The target is an anti-sigma regulatory factor (Ser/Thr protein kinase) from Peptococcus.

Target sequence: MTAMQLYDIQDISPCIQRVMAAPQLAHACPERLNDLKLCLYELLGNALLHTTGKVILTCRFEADSVRISVRQTGAWQGEAIDGCAHCLEAGLTDENGRGLYLVRCLSDEFQYLKGSQDMRIRIQLV

Starting minibinder sequence: MTLEEKLYELIKEVAPYAGNREKQHEIVKEKLEELYGDKELASFLAIVFLRNYELTLGDNPSDESVKIASRWMANTIDKVVKPYRKNQ

Co-folded model of the target and the binder:
């Protein structure tokens, strides 16, 4: 399990490079690695845009998948996104929801834990 | 022409406008609107295209890197379009 802290938007690219260099990803399908990269970009950008505190990225590498948690430690100003139909409508007409719609389309599991301000995904890598 | 081949040509069309994100966005949105006939979908897919472009291609990308990027973009766009059309 890998945890990283981000404080502003300039931290995103180095953070993603570190995740993508993880040896646990050496056997992953290249297409799914590209999907993971896109998901990381959108999740971290969304969290940093809407928080007053630091963002904590946690990666848990499983045999065939990776679980990503993006947690905000400050006040979150964005809308909660529930259900596929709501995300689709928000993603096409509302800039705040567009990136999360992409994440929902690319991930195999998507969950928002409102109480801890924690957005979680799982991406199958094989 | 496949989606992958259309995206390859679109990458080549926007590459000269590196540093002019607004112009690149205009070009991509117009082409995707032609392809899908849906302004809202095209607007969103242009964002998806350009973010994938930024994350996978550097300055003066090789023809091989453009081919790989067009394949991954096609796959990403399909994953967006399929659920969108199911909800129409």
């Amino acid at each position: 399990m890998t945890a990283m802290q981000l404080y502003d938007i300039q931290d995103i690219s180095p953070c993603i490079q570190r995740v993508m260099a993880a040896p646990q990803l050496a056997h992953a399908c290249p297409e799914r690695l590209n999907d993971l990269k896109l998901c990381l970009y959108e999740l971290l950008g969304n969290a940093l845009l809407h928080t007053t505190g630091k963002v904590i990225l946690t990666c848990r590498f499983e045999a065939d998948s990776v679980r990503i948690s993006v947690r905000q430690t400050g006040a979150w100003q964005g809308e909660a996104i529930d259900g596929c139909a709501h995300c689709l409508e928000a993603g096409l007409t509302d800039e705040n929801g567009r990136g999360l719609y992409l994440v929902r389309c690319l991930s195999d599991e998507f969950q928002y834990l409102k109480g801890s301000q924690d957005m979680r995904i799982r991406i199958q890598l094989v | 022409m496949t989606l992958e081949e259309k995206l390859y040509e679109l990458i080549k069309e926007v590459a000269p406008y590196a540093g002019n994100r607004e112009k690149q966005h205009e070009i991509v949105k117009e082409k995707l609107e032609e392809l899908y006939g849906d302004k809202e979908l095209a607007s969103f897919l242009a964002i998806v295209f350009l973010r994938n472009y930024e994350l996978t291609l550097g300055d003066n990308p090789s023809d091989e890197s453009v081919k790989i990027a067009s394949r991954w973009m096609a796959n990403t766009i399909d994953k967006v379009v399929k659920p969108y059309r199911k909800n129409q």

All structures and binding effects here are model predictions, and experiments might show something different.

Does the binder mutation V48->D weaken or strengthen the predicted association with the target? It weakens it greatly. V48, on the binder's helix 3, rests against the target's L102, while the mutant cannot be placed on the target with confidence. Aspartate is probably a poor partner for that leucine, since burying its charge means shedding water with nothing to compensate. The starting sequence remains the working design.

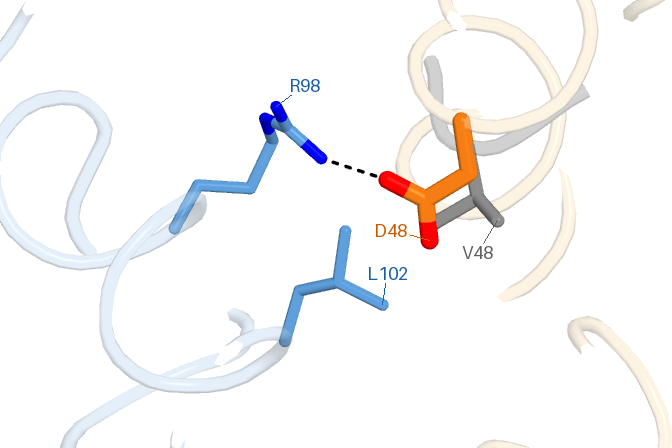
V48->D beside the target's R98 and L102, with the old side chain gray, the new one orange and target residues blue. In every panel, a dashed line is a polar contact in that particular model; the description keeps to bonds found in a majority of the models.

Gain, loss or no change in predicted binding from N52->Y? A loss. N52, also on helix 3, lies against the target's L38. Tyrosine keeps that contact and adds a hydrogen bond to the target's N34, but the binder's K79 loses touch with the target's L106. The larger ring may shift the fit enough to outweigh the new bond, and N52 stays.

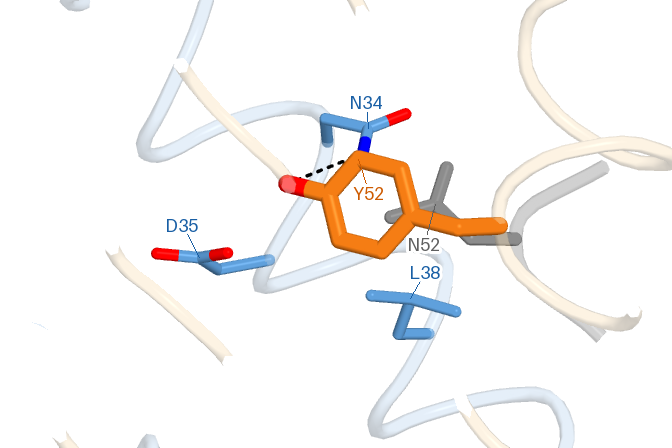
N52->Y with the target's N34, D35 and L38.

Is F44->W likely to hurt the interaction with the target? Yes, it likely does. From helix 3, the binder's F44 nestles among the target's L92, R98, Y101 and L102, and tryptophan reaches the same residues. The contacts therefore don't explain the loss, though the bulkier ring may fit less comfortably. The working design keeps phenylalanine.

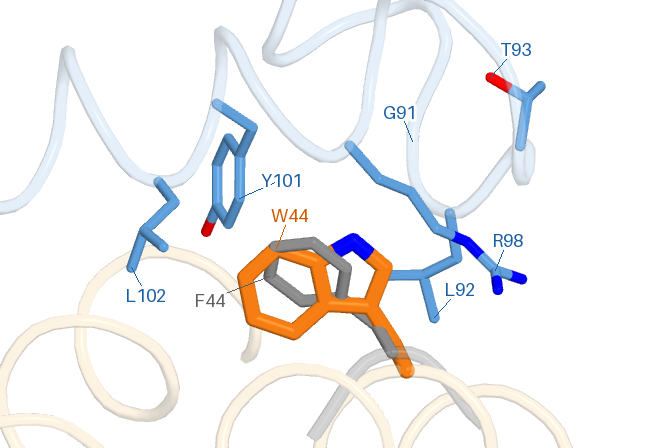
F44->W among target residues including L92, R98, Y101 and L102.

Does the N52->H mutant associate more weakly or more strongly with the target? More weakly, the model predicts. Histidine gives up the asparagine's contact with the target's L38 and forms a hydrogen bond to the target's N34. As with tyrosine, that bond brings no net benefit, which suggests that a ring is awkward here. The mutation is dropped.

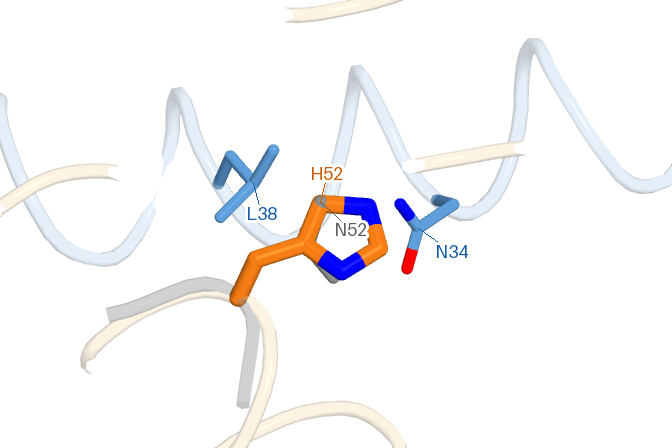
N52->H with the target's N34 and L38.

Should we expect gain, loss or no change from E40->G? Essentially no change in predicted binding. The binder's E40, on helix 3, only grazes the target's L92 and T93, and glycine makes no lasting contact. Such a peripheral side chain apparently contributes little, and with nothing gained by removing it, E40 stays.

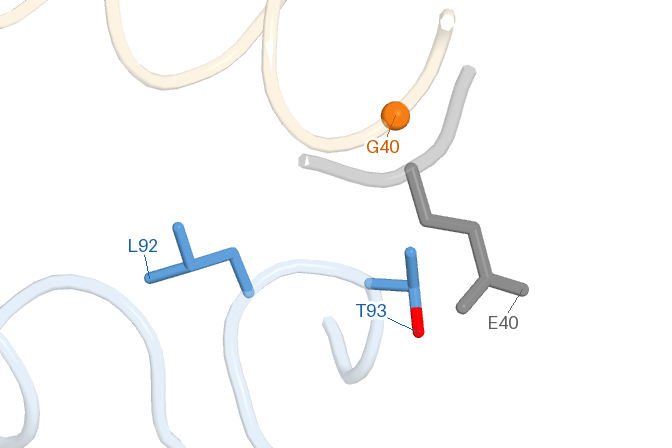
E40->G near the target's L92 and T93.

Would Y84->V be expected to harm the interaction? Yes, and severely. Y84, on the binder's helix 4, leans on the target's L92. Valine still touches that leucine, so the contacts alone don't account for so large a loss. A short, branched side chain may cover much less surface than the ring, and it is less favorable in a helix. Tyrosine is retained.

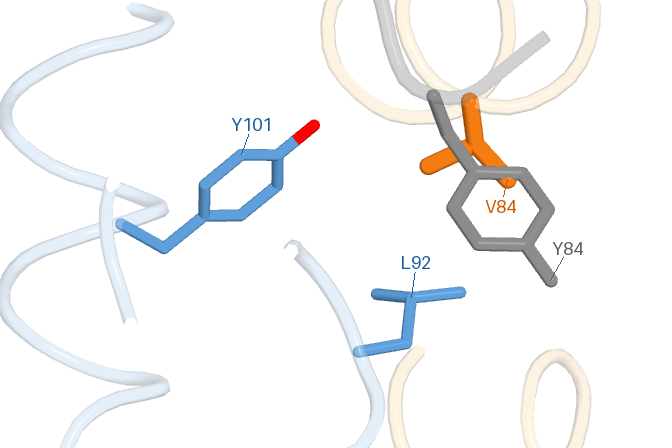
Y84->V with the target's L92 and Y101.

Does K79->V loosen or tighten the binder's predicted hold on the target? It loosens it sharply. K79, on helix 4, forms salt bridges with the target's E31 and D35 and lies against its L106, though the like charge of the target's R32 is close by. With valine, the model finds no reliable binding arrangement. Valine has neither lysine's charge nor its reach, and both may matter. The working design keeps K79.

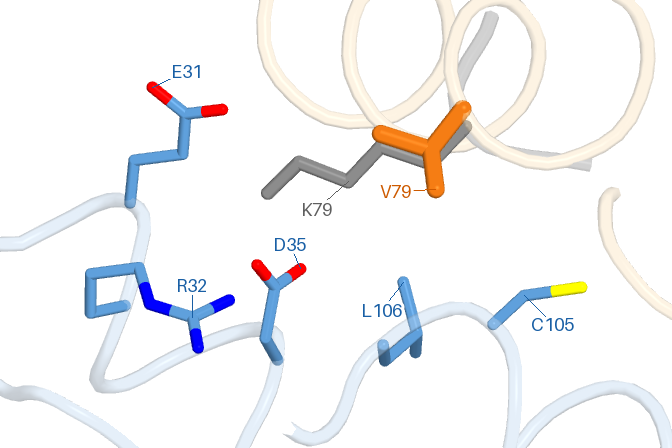
K79->V, with the mutant laid onto the earlier design's pose, near the target's E31, R32, D35, C105 and L106.

Is the predicted result of L55->D a gain, a loss or no change? A large loss. The binder's L55, on helix 3, sits against the target's K37, L38 and Y41. Aspartate still meets K37 and Y41 but loses L38, and it forms no salt bridge with the lysine. This patch seems to call for nonpolar surface despite the nearby positive charge, and L55 stays.

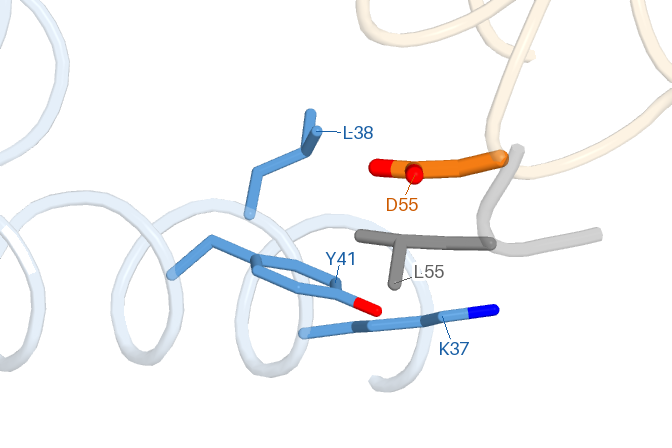
L55->D against the target's K37, L38 and Y41.

Is I47->M likely to hurt the interaction? No, it should actually help. I47, on the binder's helix 3, scarcely reaches the target's R98, whereas methionine settles against it. Arginine offers a hydrocarbon stem and a flat face to lie along, and the longer, more flexible methionine probably makes better use of them. This mutant becomes the working design.

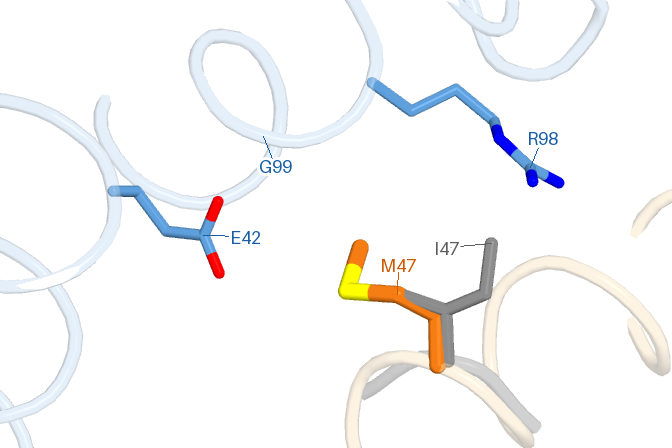
I47->M with the target's E42, R98 and G99.

Does W72->L weaken or strengthen the modelled association? It strengthens it. On helix 4, the binder's W72 covers the target's P30, E31 and N34, and leucine keeps E31 and N34 while letting go of P30. Elsewhere, the binder's E40 comes to rest on the target's L92, and the binder's T76 loses a hydrogen bond to the target's D35. These trades don't clearly explain the gain, but a smaller side chain may let the helix sit more easily. L72 joins M47 in the working design.

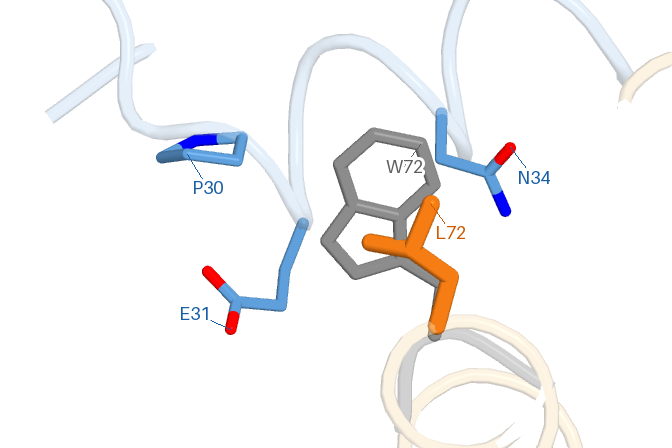
W72->L with the target's P30, E31 and N34.

Gain, loss or no change in computed binding from E40->A? No real change. In the working design, E40 now lies against the target's L92 and T93, and alanine only brushes them. The closer contact made by glutamate appears to be worth little. The mutation is not carried forward.

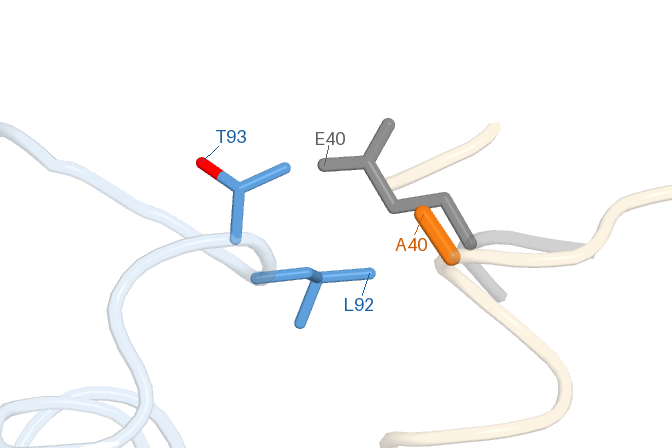
E40->A near the target's L92 and T93.

Is the charge reversal E40->K expected to damage the interaction? No, it probably stays about the same. Lysine keeps the glutamate's contact with the target's T93 but not with L92. Together with glycine and alanine, this suggests that neither size nor charge matters much at binder position 40. The working design is unchanged.

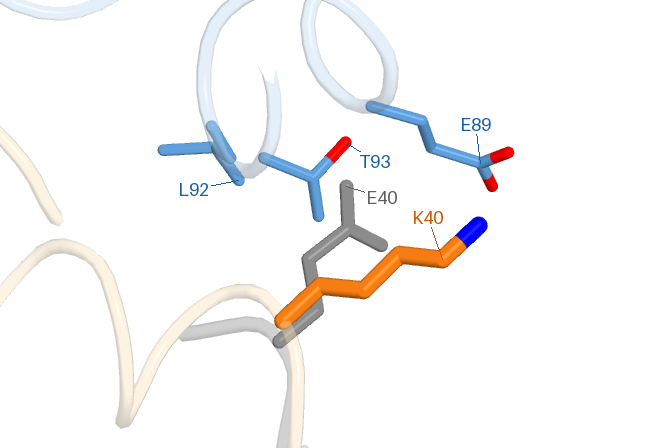
E40->K near the target's E89, L92 and T93.

Does the K79->Y mutant bind more weakly or more strongly in the prediction? Far more weakly. In the working design, K79 pairs with the target's D35 and touches its L106, still close to its R32. The tyrosine mutant yields no trustworthy placement on the target. Since a large side chain fares badly just as the small valine does, the missing positive charge is a plausible common cause. K79 stays.

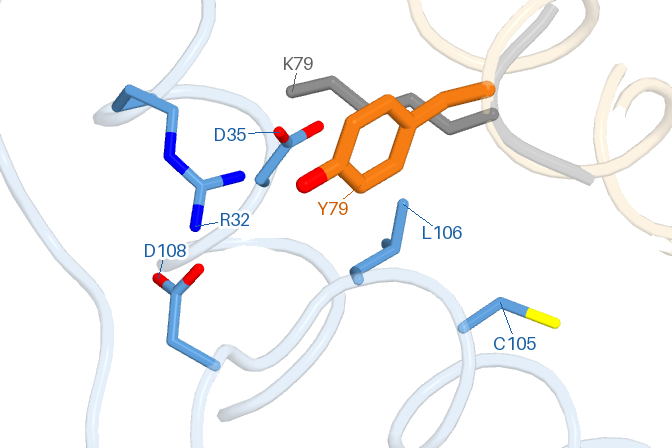
K79->Y, with the mutant laid onto the earlier design's pose, near target residues including R32, D35 and L106.

What does the model give for E54->F: gain, loss or no change? Little or no change. E54, on the binder's helix 3, just skims the target's Y41, and phenylalanine finds no stable contact. Elsewhere, the binder's L72 gains the target's P30 and the binder's T76 regains its hydrogen bond to the target's D35, while the binder's E40 and L55 lose the target's L92 and L38, respectively. These shifts may cancel out, and E54 is kept.

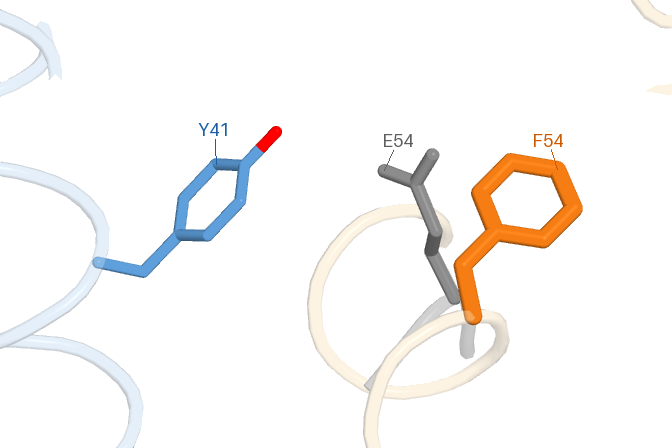
E54->F near the target's Y41.

With M47 and L72 in place, is N52->Y likely to hurt the interaction? Yes, it likely hurts it badly. N52 now hydrogen bonds to the target's N34, and tyrosine merely rests against that residue. The binder's T76 gains a hydrogen bond to the target's D35, and its K79 a salt bridge with the target's E31, but its E40 and M47 come away from the target's L92 and R98. Once again the ring seems to disturb the fit at a distance, and asparagine stays.

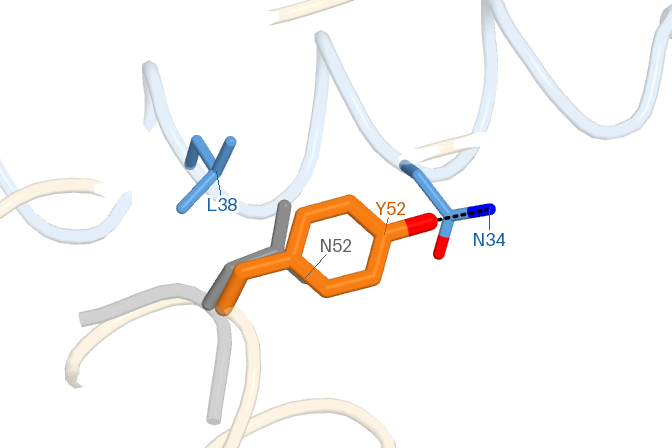
N52->Y with the target's N34 and L38.

Does E54->H weaken or strengthen the predicted association? It does neither to any clear degree. The glutamate's faint contact with the target's Y41 disappears, and histidine forms no persistent contact in its place. As with phenylalanine, binder position 54 seems too marginal for a ring to engage the target. The working design keeps E54.

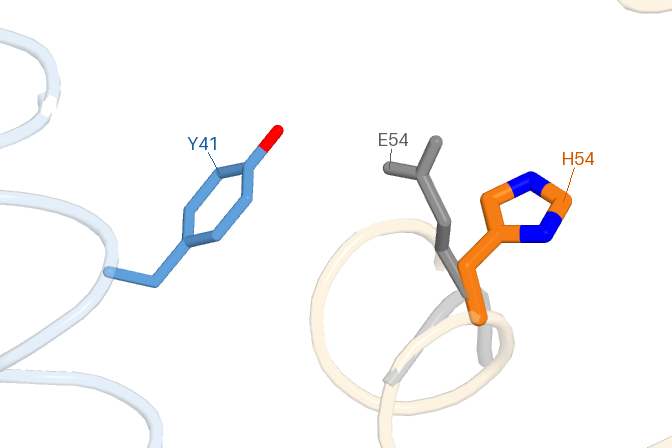
E54->H near the target's Y41.

Would K79->I bring a predicted gain, a loss or no change? A heavy loss. The lysine's salt bridge with the target's D35 and its contact with L106 vanish, and the binder is modelled in a different pose, with I79 against the target's I12 and Y41. Those new contacts more likely signal a lost binding mode than a useful alternative. As with valine and tyrosine, the results point to the lysine as an anchor, and it stays.

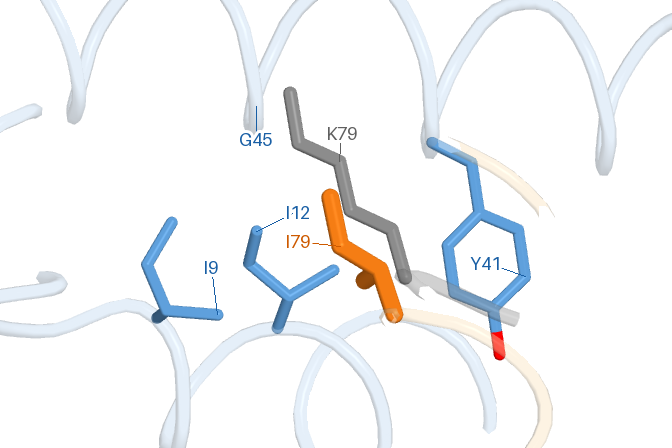
K79->I, with the old binder laid onto the new pose, near the target's I9, I12, Y41 and G45.

Is P83->F likely to harm the interaction? No, it is predicted to help. P83, on the binder's helix 4, hardly reaches the target's C105, while phenylalanine spreads across the target's Y101, R104 and C105. The binder's R51 also gains contact with the target's L38, and its T76 recovers the hydrogen bond to the target's D35. The ring probably covers surface that proline leaves unused, and removing proline may also ease the helix. F83 enters the working design.

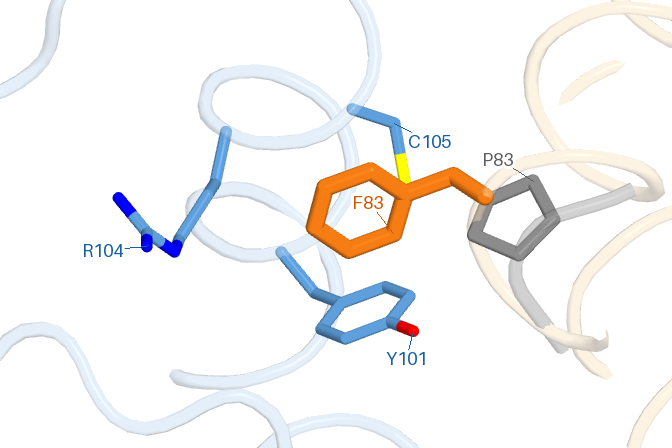
P83->F with the target's Y101, R104 and C105.

That mutant, carrying I47->M, W72->L and P83->F, is the best design overall. It has a confidently modelled interface and is predicted to bind far better than the starting design.

Final sequence: MTLEEKLYELIKEVAPYAGNREKQHEIVKEKLEELYGDKELASFLAMVFLRNYELTLGDNPSDESVKIASRLMANTIDKVVKFYRKNQ

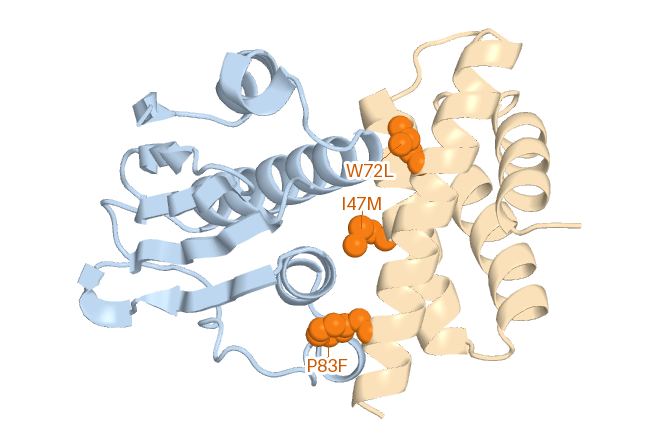
The whole final complex, with the target pale blue, the binder pale orange and the side chains that differ from the start as orange spheres.

For this target, the predictions favor nonpolar side chains of the right size along binder helices 3 and 4. The binder's F44 and V48 meet the target's L102, M47 lies along the target's R98, and L55 covers the target's K37, L38 and Y41. The binder does well with aromatic rings at F83, against the target's Y101, R104 and C105, and at Y84, which ends up against the target's L88. At binder position 72, facing the target's E31 and N34, leucine is preferred to tryptophan.

Among polar residues, the predictions favor a lysine at binder position 79, paired with the target's D35, and a compact asparagine at 52. The binder's S43 and T76 hydrogen bond to the target's R98 and D35, respectively, and its R51 forms a salt bridge with the target's E42, though none of these positions is tested by mutation.

The predictions argue against aspartate at binder positions 48 and 55, tryptophan at 44, rings at 52, valine at 84 and uncharged replacements for K79. Binder positions 40 and 54 tolerate every substitution tried, with little effect on predicted binding.